The binder covers a patch of the UPF0637 protein BAMEG_4213 from Bacillus anthracis where loops rich in lysine and arginine run beside the start of a helix, with methionine, leucine, proline and valine side chains exposed among the charges. All structures and outcomes here are computed, so each verdict reflects a predicted interface and not a measured affinity.

The target sequence: MTLQTFKSTDFEVFTVDGLEERMSAIKTNIHPKLEALGEQFAAYLSKQTDENFFYHVAKHARRKVNPPNDTWVAFSTNKRGYKMLPHFQIGLWGTHAFIYFGLIYECPQKVETAHAFLEHLNDLKTNIPNDFVWSIDHTKPSVKLHKTLETEDLQKMIERLATVKKAELLVGIHISPEEFSAMTNEQFLAKIESTMQSLLPLYALCNR

The starting design, a 91-residue minibinder: MSWKEEVKKLDLSGFSKKVQKEIKKLVKEIFKAARKADAKKFYKKILEYHDVIQENEPGLGFEGTPEANKMNDLIWDAVQEFEKVPKRKKQ

Backbone model:
């Protein structure tokens, strides 16, 4: 049975005006795909790490006025939530799909994790693929391309993670709608898997 | 700053009295674990703190509310206390 994945038209859901209207479109057209990806990749991550991963589809239930500009499924080892843990994400903005691993500002482990990343800084610079991107704010679409960073640039982002209350750090890939339209479903699923595999060493550095 | 002073910064009025008592107990345990450099218990109790809050949220809009921000600020303060304590084999 073929796994249900995103369609090229799913990027357009973020042009739907109105909170209620956009949420209806997200729930109808995107959430079933996020559930399917959640089931498959929670199982994949569980096998790769020998841990129990759970998936968490973004509900957006507490938005009162502004419609969401992105939506996602997250993966963590806690069945009740993900934000306080290092976690993976698969999601959509109107401008790109994304696959990330990272730590957001709510994660208490981020300080010890930043120390571990600094101890392995040169390995991170060398081993993260050049086409990967870094985000320092999960609420914004902007990122920095890994191949444009010097080791010192990466060092500064990680030092910020350790020292600034609101700092966060995520890394992974973007897939533009144009790039996505050139992929089969099988190619997209393989891209998710290869991206997660490239990011597992960072997960392993997170303090247990 | 003591865990009692940290609790005073929180607005727990949206939670039941039972949940308020549980949150306060968890805050005490978080800061105790931080000062003992008990990393395993420290992170476990923070996770329990977040789980209790998430299960009993008073129906506020998510993240970014003043109440949620203060609860996250408390955890940052606890992390700072944890970082202050000397740890074995810090090399």
């Amino acid at each position: 049975m073929t796994l249900q994945t995103f369609k090229s038209t799913d990027f357009e859901v973020f042009t739907v005006d109105g909170l209620e209207e956009r949420m209806s479109a997200i729930k109808t057209n995107i959430h079933p795909k996020l559930e399917a990806l959640g089931e498959q990749f929670a199982a994949y991550l569980s096998k790769q790490t020998d841990e129990n991963f759970f998936y968490h589809v973004a509900k957006h239930a507490r938005r009162k006025v502004n419609p969401p500009n992105d939506t996602w499924v997250a993966f963590s080892t806690n069945k009740r939530g993900y934000k306080m843990l290092p976690h993976f994400q698969i999601g959509l903005w109107g401008t790109h799909a994304f696959i990330y691993f990272g730590l957001i500002y709510e994660c208490p482990q981020k300080v010890e994790t930043a120390h571990a990343f600094l101890e392995h800084l040169n390995d991170l610079k060398t081993n993260i693929p050049n086409d990967f991107v870094w985000s320092i704010d999960h609420t914004k679409p902007s990122v920095k391309l890994h191949k444009t960073l010097e080791t010192e640039d990466l060092q500064k982002m990680i030092e910020r993670l350790a020292t600034v209350k609101k700092a966060e750090l995520l890394v992974g890939i973007h897939i533009s709608p144009e790039e996505f339209s050139a992929m089969t479903n099988e190619q997209f699923l393989a891209k998710i898997e290869s991206t997660m595999q490239s990011l597992l060493p960072l997960y392993a550095l997170c303090n247990r | 700053m003591s865990w009692k002073e940290e609790v005073k910064k929180l607005d727990l009025s949206g939670f039941s009295k039972k949940v308020q008592k549980e949150i306060k107990k968890l805050v005490k345990e978080i800061f105790k674990a931080a000062r003992k450099a008990d990393a395993k218990k420290f992170y476990k109790k923070i996770l329990e703190y977040h789980d209790v809050i998430q299960e009993n949220e008073p129906g506020l809009g998510f993240e970014g509310t003043p109440e949620a921000n203060k609860m996250n600020d408390l955890i940052w303060d606890a992390v700072q206390e944890f970082e202050k304590v000397p740890k074995r084999k810090k090399q």

The binder's helix 3 lies across target R80, M84 and P108, and its helix 4 runs over target V111 and K165. The loop between them faces target R62 and K83.

Trial 1 makes H50->F in helix 3, and the predicted effect is slightly positive. Histidine and phenylalanine both rest against target M84, so the difference probably lies in the quality of the contact: a nonpolar ring suits methionine and costs less to take out of water. Binder I75 also picks up target P108. This variant becomes the running best.

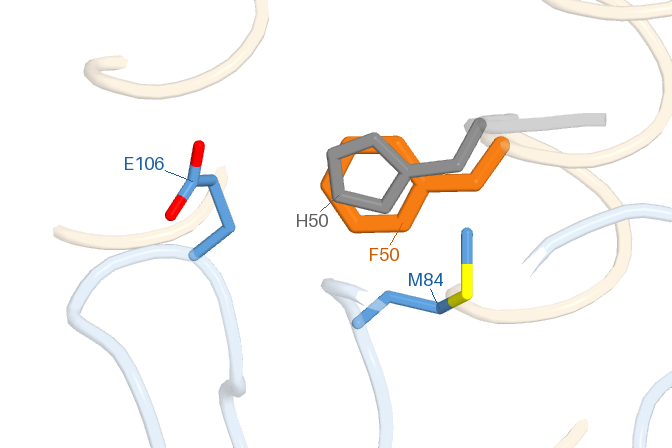
H50->F beside target M84 and E106, with the old side chain in gray, the new one in orange and target residues in blue. The close-ups each come from a single predicted structure, whose polar contacts are dashed; the description keeps to bonds found in a majority of the models.

In trial 2, F50->Y leaves predicted affinity essentially unchanged. Tyrosine keeps the contact with target M84, and its hydroxyl finds no hydrogen-bond partner on the target. Either ring appears to serve, and F50 stays.

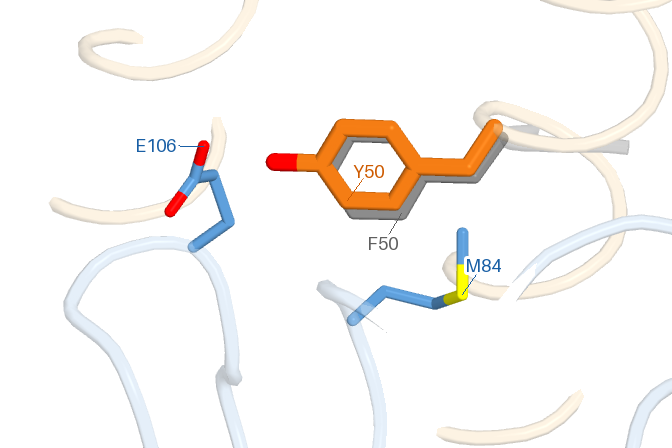
F50->Y with target M84 and E106.

Trial 3, I46->V + Q54->M, is computed to be neutral. Both edits are in helix 3. Valine touches target P108 as isoleucine does, while methionine settles against target R80, G81 and M84, which glutamine only grazes. Elsewhere binder L47 loses target N78 and binder I75 loses target P108, so gains and losses may cancel. Neither edit is kept here.

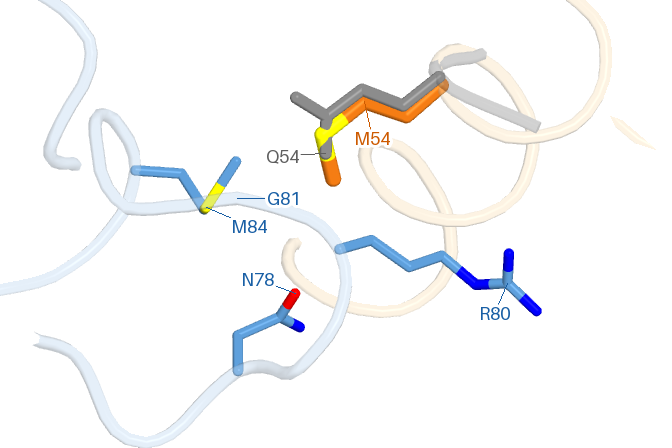
Q54->M with target N78, R80, G81 and M84.

Trial 4 combines Q54->D + F82->L, which the calculation strongly disfavors. In the running best, Q54 sits at the edge of target R80, G81 and M84, and F82 in helix 4 leans on target E112. The variant cannot be placed reliably on the target, so there are no new contacts to interpret and no way to divide the blame.

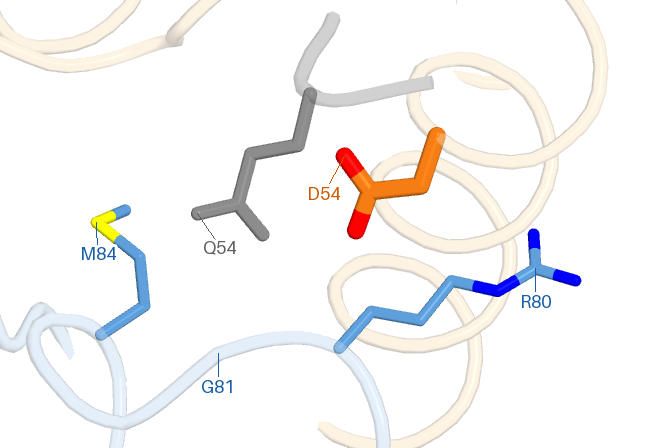
Q54->D with target R80, G81 and M84.

With E63->D in trial 5, the prediction hardly moves. The shorter loop residue keeps the salt bridge to target K83 and the backbone hydrogen bond to target R62, and adds a salt bridge to that arginine. It also remains near the like charge of target E106, and some helix packing is lost elsewhere. Exposed ion pairs compete with water, which may be why an extra one buys so little. E63 is retained.

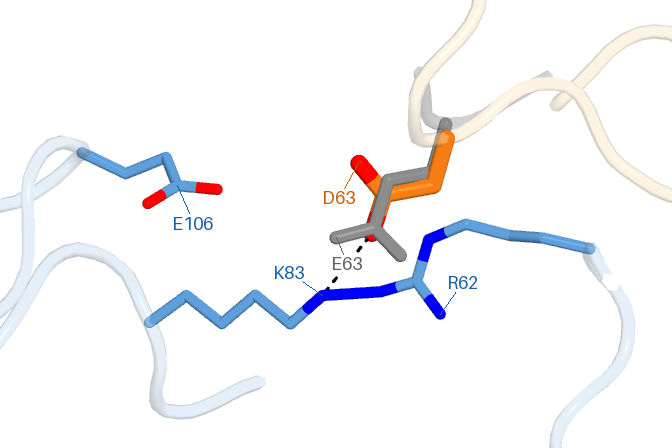
E63->D among target R62, K83 and E106.

Trial 6 puts G61->D in the same loop, for no appreciable predicted gain or loss. Glycine only skims target A61 and R62, whereas aspartate forms a salt bridge with target K64. Neighboring contacts reshuffle, with the backbone hydrogen bond to target R62 passing from binder E63 to L60. This looks like an even exchange, and the edit is dropped.

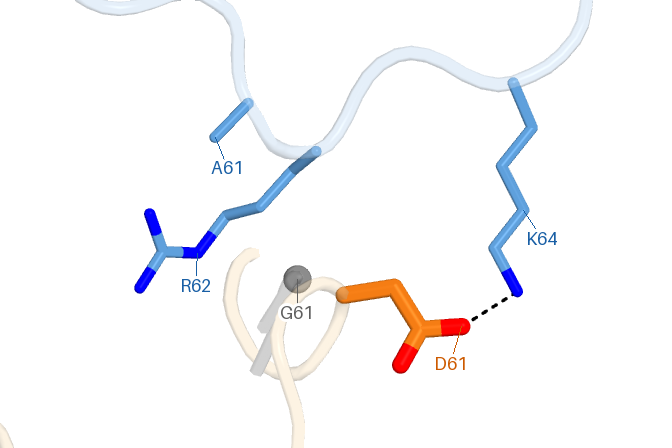
G61->D near target A61, R62 and K64.

Trial 7 brings Q54->M + N69->E, and predicted affinity is higher. Methionine again lies against target R80, G81 and M84. In helix 4, where N69 scarcely reaches target Y105, glutamate rests on that tyrosine, hydrogen-bonds to it and pairs with target K166. Since Q54->M shows no net benefit in trial 3, the glutamate is a plausible contributor, but neither edit is tested alone. Both enter the running best.

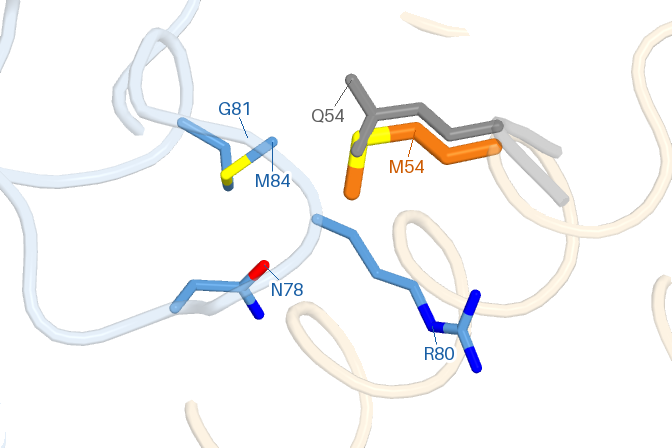
Q54->M shown against target N78, R80, G81 and M84.

For trial 8, E55->Q + W76->Y gives a large predicted loss. In helix 3, glutamine still touches target R80 but cannot make the glutamate's salt bridge. In helix 4, tryptophan spreads over target K110, V111, T163, V164 and K165, and the smaller tyrosine retains only K165. Charge pairing and packing are reduced together, so this trial cannot say which matters. The running best stands.

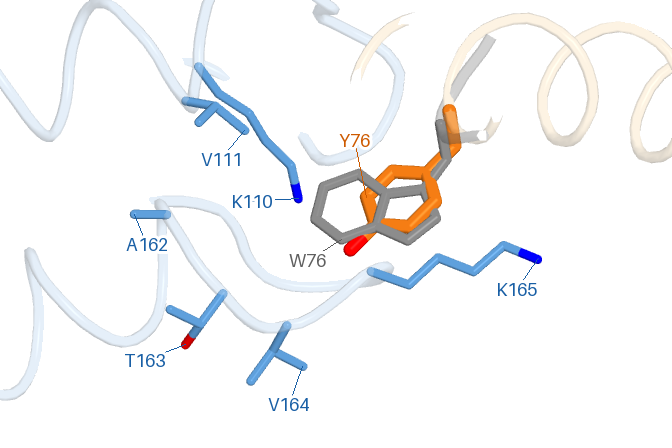
W76->Y with target K110, V111 and A162 through K165.

Trial 9, E55->Q + W76->L, is likewise computed to be very unfavorable. Leucine also reaches only target K165, and position 55 again loses its salt bridge to target R80. Binder D51 pairs with that arginine instead, and binder D73 switches from target K165 to K166, evidently without making up the difference. Because E55->Q is present again, the cost of leucine itself remains unknown.

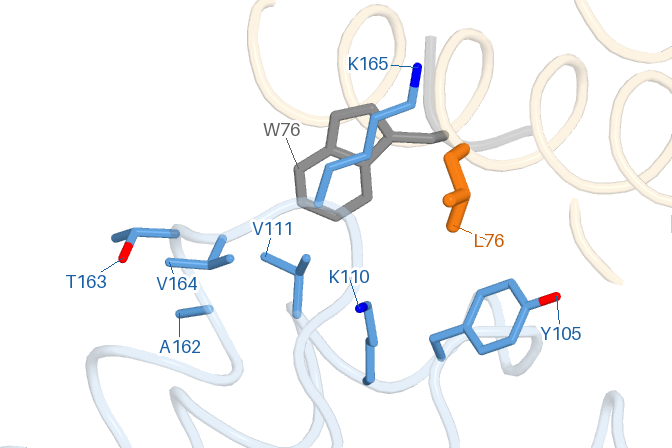
W76->L with target Y105, K110, V111 and A162 through K165.

Trial 10 makes Y43->K + F50->M + T65->N + E83->L, and the predicted effect is strongly negative. Y43 in helix 3 covers target P108 and Q109, whereas lysine hydrogen-bonds to the backbone of target N207. Leucine at 83 in helix 4 gives up the hydrogen bond to target H115 and most of the contact with V111. M50 reaches target L85 and P108 as well as M84, and loop position 65 stays marginal. The whole binder shifts, perhaps because it loses footholds on both helices at once.

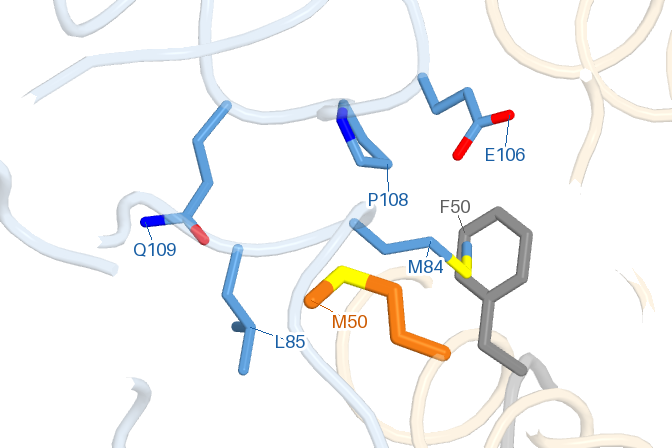
F50->M with target M84, L85, E106, P108 and Q109.

In trial 11, G61->Y + G64->P comes out level with the running best in the calculation. Where G61 only brushes target R62, tyrosine lies along target G81, K83 and M84 and hydrogen-bonds to the backbone there. Proline touches target A61 in place of the glycine's backbone hydrogen bond to R62. Meanwhile the salt bridges from binder E55 to target R80 and from binder E63 to target K83 disappear, possibly offsetting the new contacts. Both glycines stay.

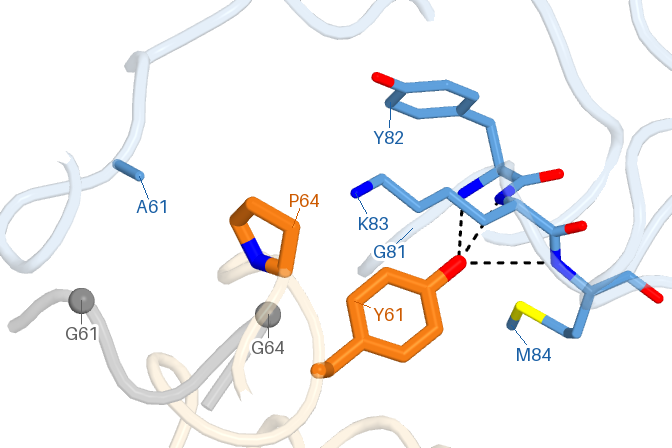
G61->Y + G64->P with target A61 and G81 through M84, the old binder laid onto the new pose.

Trial 12 joins F50->Y + G64->D + W76->Q + F82->R, and predicted affinity is far lower. Glutamine at 76 keeps target K165 and turns toward Y105, abandoning the rest of the tryptophan's footprint. Arginine at 82 hardly meets target E112, despite their opposite charges. Aspartate at 64 trades a backbone hydrogen bond to target R62 for a salt bridge to K83, while Y50 stays on target M84. F50->Y is neutral by itself, so suspicion falls on the other three edits.

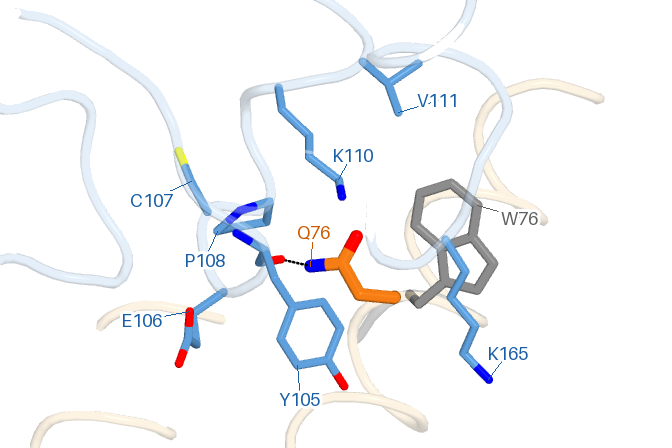
W76->Q with target Y105 through P108, K110, V111 and K165.

Trial 13 pairs W76->Y + Q91->T, with little change in predicted affinity. Position 91, the binder's C terminus, makes no lasting target contact in either form. Tyrosine again covers only target K165, but here it also hydrogen-bonds to that residue's backbone, which may compensate for the smaller footprint. Tyrosine can therefore be tolerated, and the loss in trial 8 more likely reflects E55->Q or the combination. The running best keeps W76 and Q91.

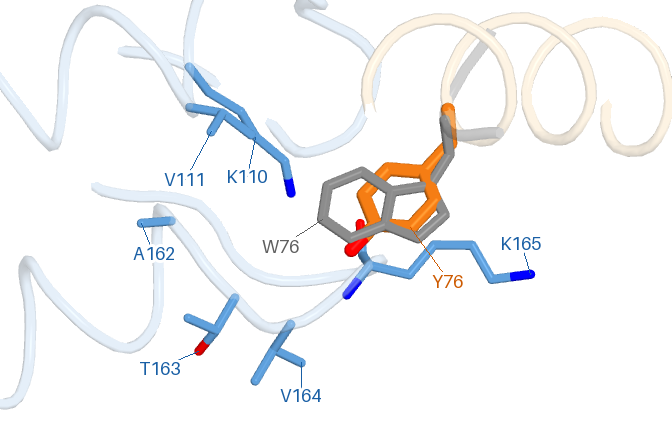
W76->Y beside target K110, V111 and A162 through K165.

Trial 14, I46->V + L47->M + G61->F + F62->E, yields a slight predicted gain. In helix 3, valine holds target P108, the flexible methionine extends from target M84 to L85, and the unchanged F50 now reaches P108 too. Loop positions 61 and 62, previously almost idle, both make backbone hydrogen bonds to target K83, and E62 also touches target K59. Binder E63 leaves target K83 for R62, losing a salt bridge but escaping the like charge of E106. Either the helix packing or the rearranged loop could be responsible, and all four edits are carried forward.

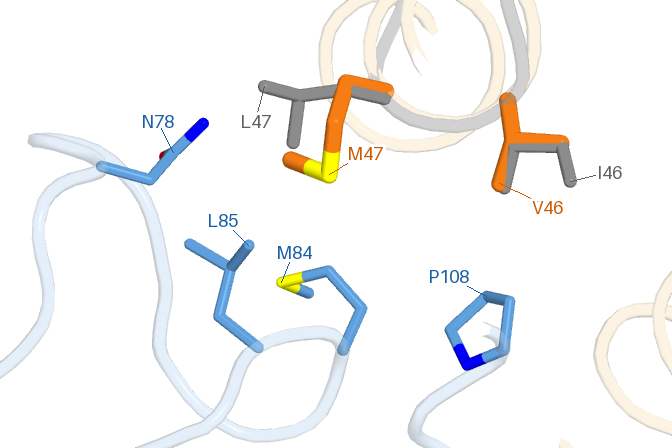
L47->M + I46->V with target N78, M84, L85 and P108.

Trial 15 introduces F50->L + D51->M + G64->A + K89->L, and the set is disfavored by the calculation. Leucine at 50 keeps target M84 but no longer spans to P108. Methionine at 51 touches target N78 and R80 without the aspartate's hydrogen bond and salt bridge. A64 just grazes target Y105, and position 89 stays off the interface. The helix 3 edits are the likelier causes, especially as binder Y43 loses its hydrogen bond to target E112 and binder M54 slips off target R80.

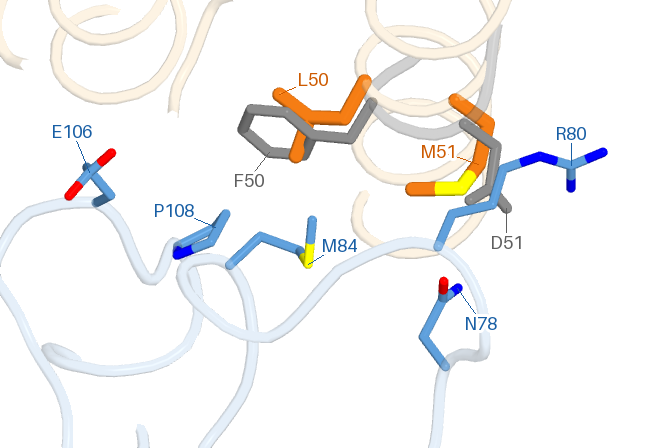
D51->M + F50->L with target N78, R80, M84, E106 and P108.

In trial 16, F50->M + M54->L + N72->Y + K89->L is computed to be highly unfavorable. Methionine at 50 loses target P108 and makes only glancing contact with M84, and the branched leucine at 54 loses target G81. Tyrosine at 72 in helix 4 meets target E106 much as asparagine does, while position 89 remains uninvolved. Binder Y43 also lets go of target P108 and E112, and binder M47 of target M84, suggesting a general loosening of helix 3 that cannot be assigned to one edit.

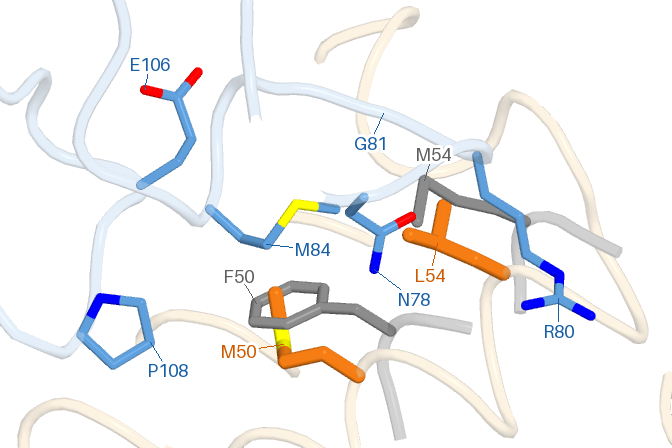
M54->L + F50->M with target N78, R80, G81, M84, E106 and P108.

The best design overall is that of trial 14, with predicted affinity far higher than the start's. It carries I46->V + L47->M + H50->F + Q54->M + G61->F + F62->E + N69->E, and its interface is modelled with confidence.

Its sequence: MSWKEEVKKLDLSGFSKKVQKEIKKLVKEIFKAARKADAKKFYKKVMEYFDVIMENEPGLFEEGTPEAEKMNDLIWDAVQEFEKVPKRKKQ

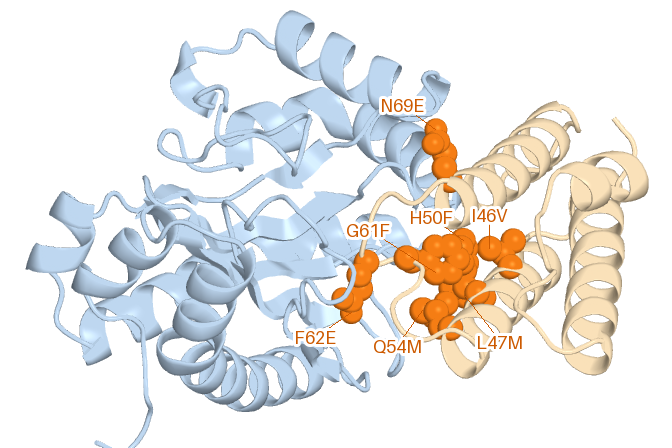
The whole final complex, with the target in pale blue, the binder in pale orange and side chains that differ from the start as orange spheres.

The predictions favor a binder whose helix 3 lays a nonpolar face over target M84, L85 and P108. That means phenylalanine or tyrosine at 50, the preference best supported by single edits, accompanied in the best design by Y43, V46, M47 and M54. Acidic side chains at 51 and 55 border this face near target R80, although the salt bridge from 55 is absent in the best design and does not by itself explain that position.

On helix 4, the favored arrangement has a large aromatic at 76 against target K165, with tryptophan covering the most surface and tyrosine tolerated in one setting. Nonpolar I75 and V79 cover target P108, while binder E69, D73 and E83 meet target K166, K165 and H115, respectively. The connecting loop is more permissive: it engages target R62 and K83 largely through its backbone, and added salt bridges there bring no clear predicted benefit.

The combinations to avoid are those that replace the aromatic at 43, 50, 76 or 82 with a nonaromatic residue, neutralize 51 or 55, or put aspartate at 54. Each of these warnings comes from edits made together, so it applies more firmly to the combination than to any single residue.